Engineer: The target is a phospholipase A and acyltransferase 4-like protein from Euacanthomorphacea fishes, possibly just one domain of it.

Target sequence: MDLMGQWNSILSQITEKQIDKNVSTAEIGDLIEFVYQGTGFSLWGVYDGDGHVIHFGVADENLMQRVCRSFLQQMVQHSSGDRLLKRTKIRRQPIAQIKVPLGTRIKVNNNKHRLSPSPQDLMRHRCDTFLDQEFTYDLLNFNSEHFATFVRYGRAVCNQIPFKKKDEEHTGATQTFDLIMQQRMETEI

Starting 67-residue minibinder: MDIEKLSKEELNKLADKALKKAEKTGEISEELGILAYFGVYNGLKKVFSPEILERMRKVFRSYLERV

Here is the predicted structure of the unmutated complex.
Amino acid sequence: MDLMGQWNSILSQITEKQIDKNVSTAEIGDLIEFVYQGTGFSLWGVYDGDGHVIHFGVADENLMQRVCRSFLQQMVQHSSGDRLLKRTKIRRQPIAQIKVPLGTRIKVNNNKHRLSPSPQDLMRHRCDTFLDQEFTYDLLNFNSEHFATFVRYGRAVCNQIPFKKKDEEHTGATQTFDLIMQQRMETEI
Amino acid sequence: MDIEKLSKEELNKLADKALKKAEKTGEISEELGILAYFGVYNGLKKVFSPEILERMRKVFRSYLERV
């Protein structure tokens, strides 16, 4: 067994202890916060039962890396052939298998947003609709918090942007998610 | 610090100071990160001079290559 394999085993055991302590009583539709060490930056997902979360699939970078990437993206733009965009799929994973930076804390947090939760069956329908769809992650305009809050509340919100008013809706992200929901309902009828 | 109330001149002075540290040490301070975040949010060319933007670009690209 090589050092990488031993290290991955240790990290998996630490994550399982956090899940047992912090997530074991979570209900479907609860928001799961992945709190990165040092910066207070968080990624968000939606609890889907059996220790699984539906999330944006971009857990490997911290806030400073994302800010630097977003800066370079705005400076260079995509037309030069230098793709700095972070594309990913929304995926359902066991929380224990999500690769996060060392020291990341995992918890249930429905208290960061002053919004009323949607009915649980609507939250499930939203998750089912978005699962496995590919999106471009955007730190300001289309991130994991926007996804998770849309699922739970029907409104895309990111309270981690220090220059925005708390609980201010990102109408563009909400509209994107709403259009996808509308298209899915039309095909299901 | 209430960065939202600062003038363009004040923001570029702060960015210059933070960049001098980053260029010397190779590390990106929390202040430089906040300034970059603010610039991305409001539009980089609206907030920072071309000289500051080019220095930020070099520092940030070097940082991302190391991590």

Where does the binder sit?

Analyst: Along a target helix running from M64 to M75, and against loops carrying L139, L140, P162 and F163. The binder's third helix follows the target helix, while its second also reaches the loops. Every structure and binding effect here is a computer prediction, not a measurement.

Engineer: Summarise what the first trial, G33S+Y41K+R57K, does to binding.

Analyst: Predicted binding is reduced. Originally, binder G33 grazes target M64 and V67, Y41 lies against target L140, I161 and F163, and R57 meets target L72. The variant has no reliable pose, so the cause is unclear. We keep the start as the working design.

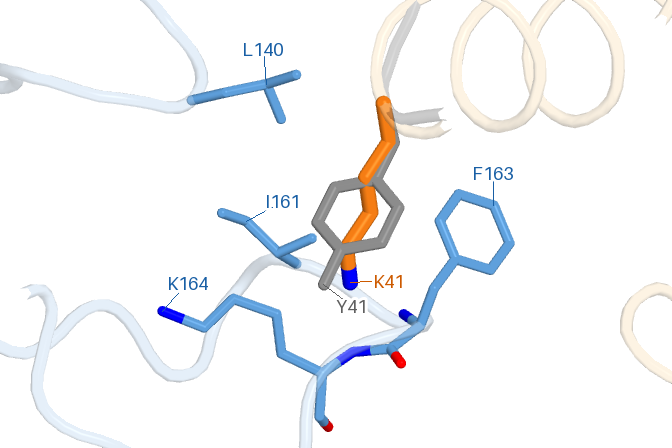
Y41K near target L140, I161 and F163, overlaid on the earlier pose, with the old side chain gray, the new one orange and target residues blue. Only one of the repeated predictions is pictured each time, with dashes for its possible hydrogen bonds; the text counts only contacts that most of the models share.

Engineer: How does Y41K+K45L compare with the working design?

Analyst: It falls short in predicted affinity. The lysine at binder position 41 only brushes target L140, giving up the tyrosine's contacts with I161 and F163, while position 45 has no lasting contact either way. Losing that aromatic surface may be the cost here.

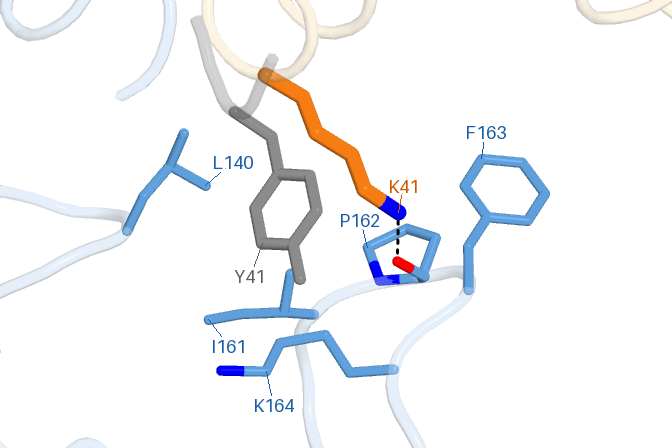
Y41K beside target L140, I161 and F163.

Engineer: Tell me if R57Y+L64R compromises binding.

Analyst: Yes, the prediction is weaker. Binder Y57 adds target M75 to its L72 contact, but R64 trades the leucine's place against target Q65, C68 and R69 for L72. Binder V67 also loses target Q65. The end of the third helix seems less well seated.

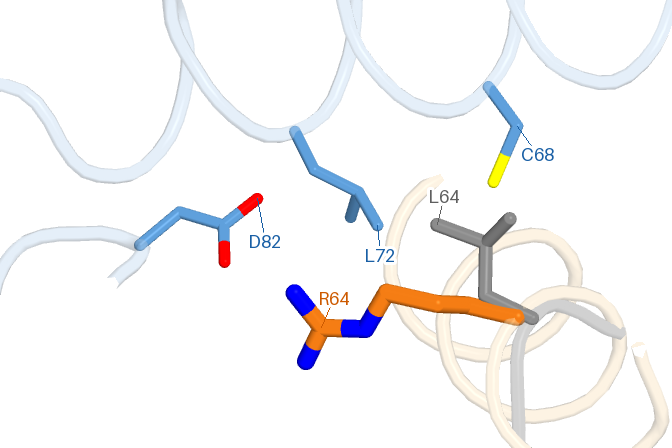
L64R near target C68 and L72, with the old binder overlaid on the new pose.

Engineer: Could Y37D+L44E+L64F cost the binder some grip?

Analyst: Yes, the modelled grip loosens greatly, and no dependable pose remains. Binder Y37 normally touches target V67, L139, L140, P162 and F163, and L44 meets target F71, Q74 and M75. Acids are costly to bury against such largely oily surfaces, though the bulkier F64 could contribute too.

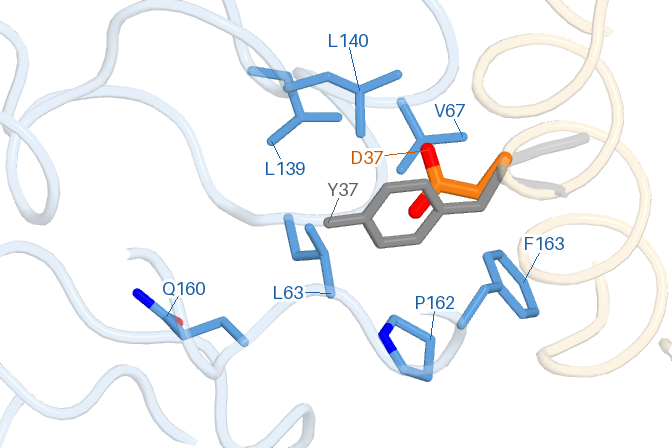
Y37D near target V67, L139, L140 and P162, overlaid on the earlier pose.

Engineer: What is the binding consequence of I34Q+F60L+E65K?

Analyst: Predicted binding is enhanced, and this becomes the working design. Binder L60 keeps the phenylalanine's contacts with target C68 and F71 but releases L72, which binder R61 now meets. Binder R57 gains target M75. Q34 loses a faint touch on target F163, and position 65 has no stable contact before or after. The smaller leucine may let the helices settle together, but no change is isolated.

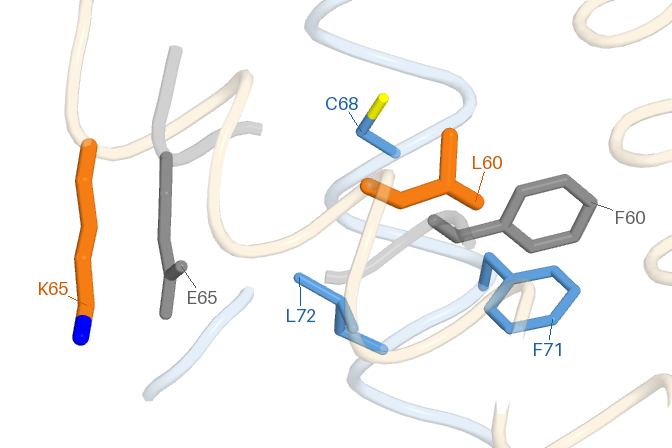
F60L and E65K, with target C68, F71 and L72.

Engineer: Where does A36I+Y41K+G43D stand against that design?

Analyst: Far below it in predicted affinity, without a trustworthy pose. In the working design, binder A36 rests against target F71, G43 skims target Q74, and Y41 hydrogen-bonds to the backbone of target F163. Lysine removes that tyrosine, and the other two changes may crowd close quarters.

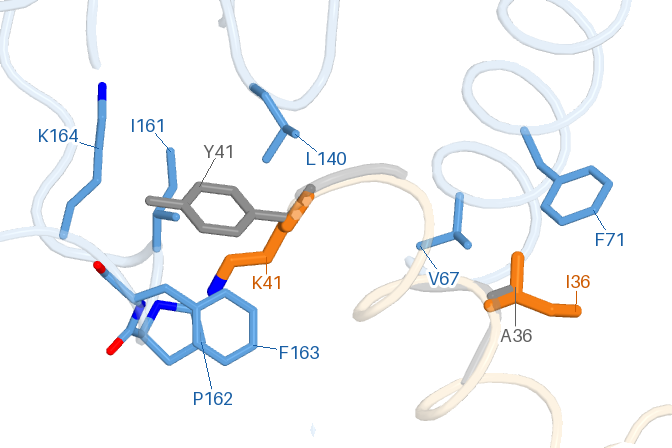
Y41K and A36I near target F71, L140 and F163, overlaid on the earlier pose.

Engineer: Does A36G+Y37E+Y63R compromise binding?

Analyst: Yes, severely, in the prediction, and the pose is uncertain. Glycine removes the methyl group facing target F71. Charged residues replace binder Y37, against target V67, L139, L140 and P162, and binder Y63, against target M64, Q65 and C68. That plausibly strips away too much nonpolar surface.

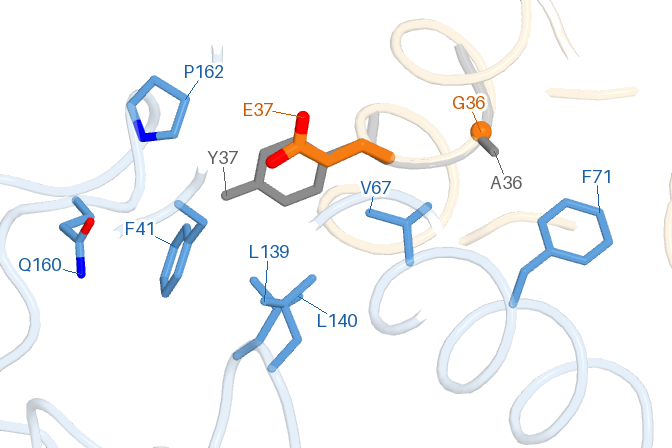
Y37E and A36G near target V67, F71 and L139, overlaid on the earlier pose.

Engineer: Might K45R+L60N+R61L loosen the hold?

Analyst: Yes, the computed hold is much looser. Binder R45 goes from brushing target Q77 to hydrogen-bonding with the M75 backbone, L61 keeps target L72, and N60 adds L72 to C68 and F71. The contacts alone don't explain the loss, but burying asparagine's polar amide among nonpolar groups could.

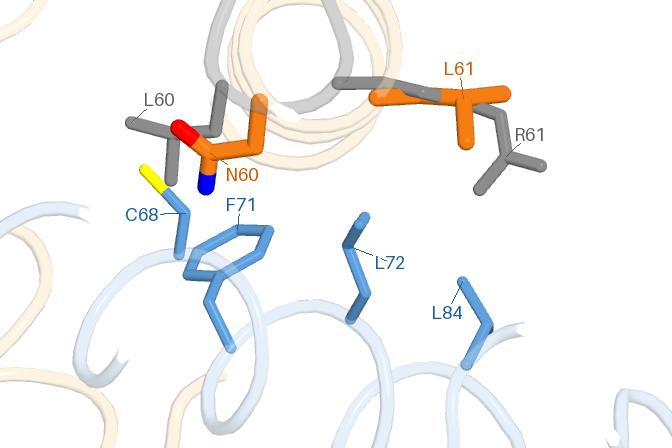
L60N and R61L beside target C68, F71 and L72.

Engineer: Sum up the effect of E27K+Y41K.

Analyst: Predicted binding is greatly reduced, with no settled pose. Binder E27 has no regular target contact, whereas replacing Y41 removes a ring lying along target L140, I161, F163 and K164. That loss may matter here, but so may the charge reversal at 27.

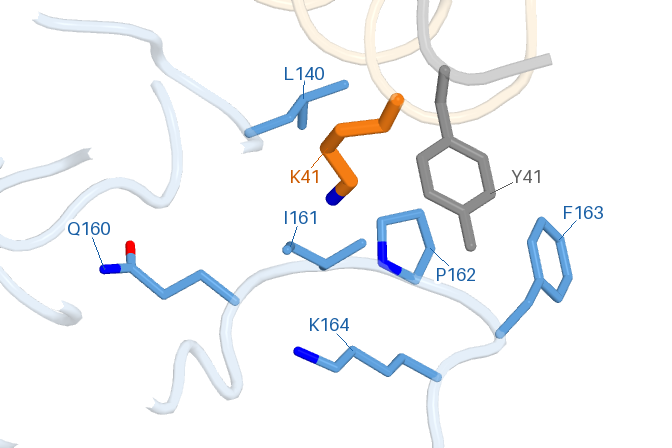
Y41K with target L140, I161, F163 and K164.

Engineer: How does G43A+L60A+Y63L measure up?

Analyst: It falls far short in predicted affinity and has no credible pose. Binder positions 60 and 63 both shrink, probably leaving gaps over target M64, C68 and F71. Alanine also restricts the loop at binder position 43, beside target Q74.

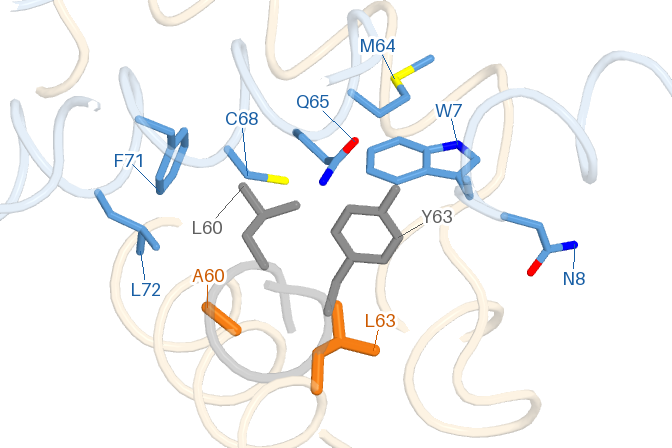
Y63L and L60A near target M64, C68 and F71, overlaid on the earlier pose.

Engineer: Tell me whether A36D+V40F harms binding.

Analyst: Yes, predicted binding suffers heavily, and the pose cannot be trusted. Binder V40 nestles among target S70, F71 and L140, with a backbone hydrogen bond to Q74. Phenylalanine may not fit there, and D36 would put a charge against target F71.

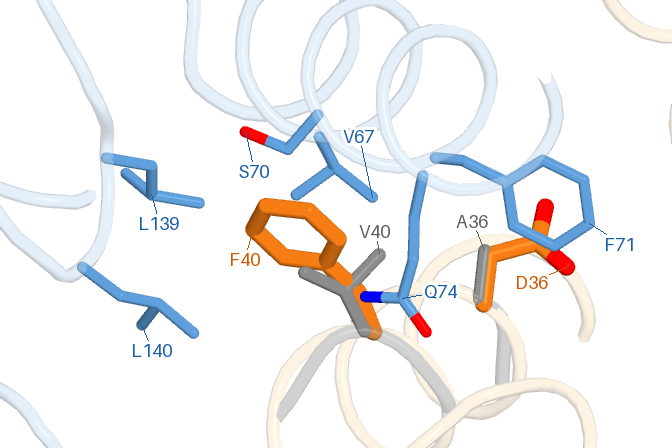
V40F and A36D near target S70, F71 and L140, overlaid on the earlier pose.

Engineer: Could G33S+Y41K cost it some grip?

Analyst: No, the predicted grip tightens greatly, making this the working design. Binder G33 only grazes target W7, M64 and V67, while S33 makes firm contact with W7 and M64. K41 gives up the tyrosine's contacts and hydrogen bond for target P162. Binder E4 leaves target F163, and Y37 leaves L140 and P162 while now meeting target W7 and F41. The second helix seems to shift toward W7.

Earlier variants with Y41K all score worse, even the first, which also has G33S. That one carries R57K and lacks I34Q+F60L+E65K, so the pair's benefit appears to depend on its surroundings.

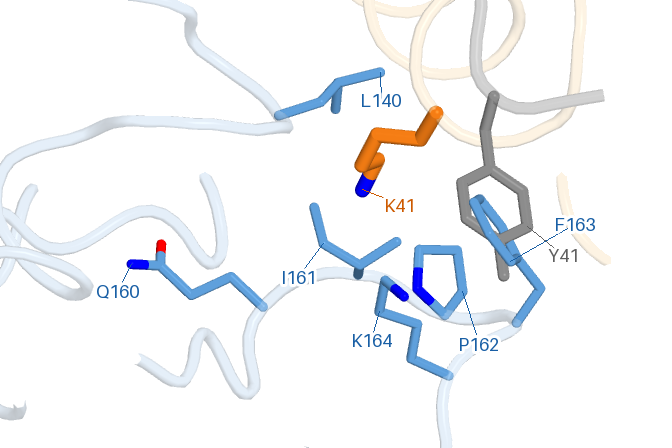
Y41K beside target L140, P162 and F163.

Engineer: What does S29Y+S33I+K41N do to binding?

Analyst: It sharply reduces predicted binding. Binder I33 touches target M64 and V67 but loses W7, N41 loses target P162, and position 29 still has no persistent contact. The branched isoleucine may be too large for the serine's place, though the blame cannot be divided.

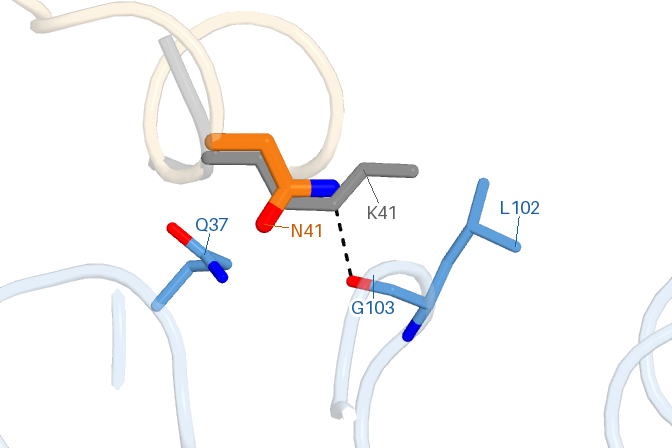
K41N with target Q37, L102 and G103, with the old binder overlaid on the new pose.

Engineer: How does I28F+Y63V compare with the working design?

Analyst: Its expected affinity is lower. Binder F28 keeps the contact with target M64, but V63 retains only target C68, losing the tyrosine's M64 contact and hydrogen bond to target N8. Valine lacks both the reach and the hydroxyl. Binder S33 also loses target M64, and L44 its backbone bond to target Q74.

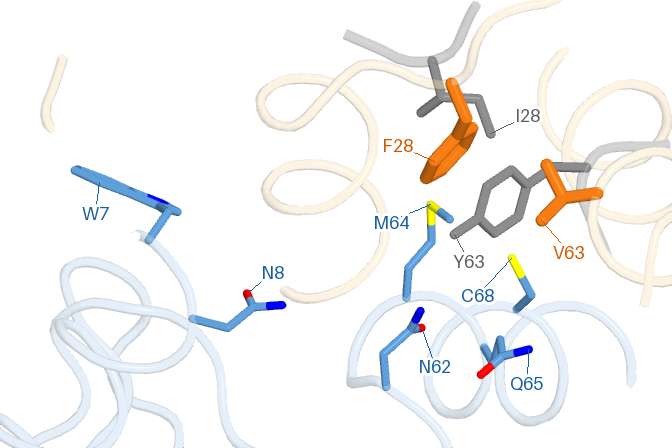
Y63V and I28F near target N8, M64 and C68.

Engineer: Is binding compromised by Y37W+V67F?

Analyst: Yes, by a wide predicted margin. Binder W37 keeps target F41, V67 and L139 but loses W7, while binder position 67 meets target Q65 as before. Tryptophan may fit the hollow less well than tyrosine, though so small a contact difference hardly explains the drop.

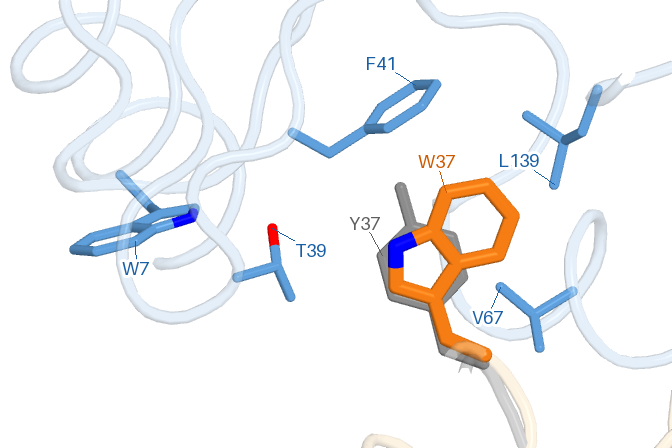
Y37W among target W7, F41, V67 and L139.

Engineer: Could S33G+K41Y+L60Y weaken the grip?

Analyst: Yes, the modelled grip is far weaker. Binder G33 loses target W7 and only skims M64 and V67. Y41 returns from target P162 to L140, F163 and K164, and binder E4 and F38 meet F163 again. Y60 adds target L72, which binder R61 loses. This resembles the starting arrangement, suggesting that more contact with F163 does not make up for what is surrendered.

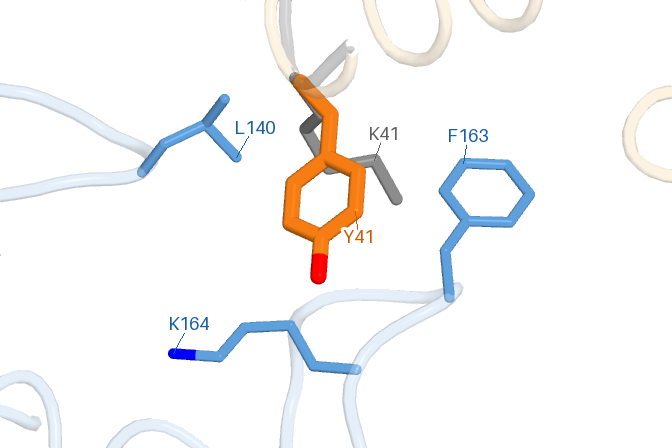
K41Y near target L140, F163 and K164, with the old binder overlaid on the new pose.

Engineer: Summarise the consequence of E30Q+K41F.

Analyst: Predicted binding is reduced. Binder Q30 loses a light touch on target M4 and W7. The new phenylalanine extends beyond target P162 to F41, L139, L140 and I161. However, binder Y37 trades target L139 for T39 and L63, and L44 loses its backbone bond to target Q74. The ring may be nudging its neighbours out of place.

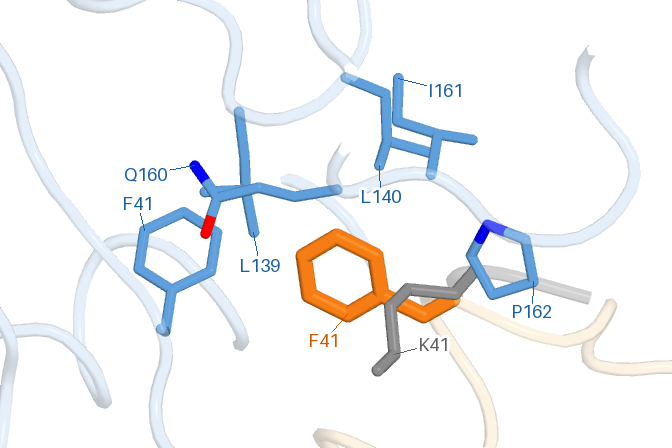
K41F among target F41, L139, L140, I161 and P162.

Engineer: Which design is best overall?

Analyst: The one carrying G33S+I34Q+Y41K+F60L+E65K. It is predicted to bind far better than the start, with a confidently modelled interface.

Final sequence: MDIEKLSKEELNKLADKALKKAEKTGEISEELSQLAYFGVKNGLKKVFSPEILERMRKVLRSYLKRV

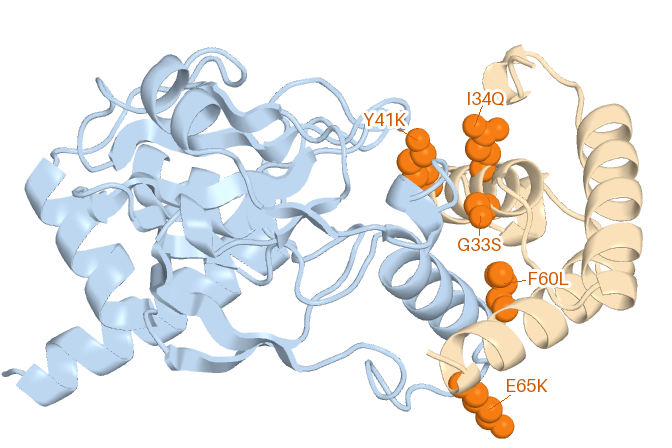
The final complex, with the target pale blue, the binder pale orange and side chains that differ from the start as orange spheres.

Engineer: So what does this target want from a binder?

Analyst: The predictions favor nonpolar cover along its helix. Binder V40, L44, L53, M56 and L60 surround target F71, with backbone hydrogen bonds from 40 and 44 to target Q74. Binder L64 covers target Q65, C68 and R69, while R57 and R61 meet target M75 and L72.

They also favor tyrosine at binder 37, against target W7, F41, V67 and L139, and at 63, bonding to target N8. A small serine at 33, beside target W7 and M64, works together with lysine at 41, beside target P162, in the design with leucine at 60.

Most changes come in groups, so the cautions are inferences: avoid charges at binder 36, 37, 44, 63 and 64, extra bulk at 36, 37 and 40, smaller side chains at 63, and polar, tiny or aromatic ones at 60. Extra contacts alone do not ensure better predicted binding.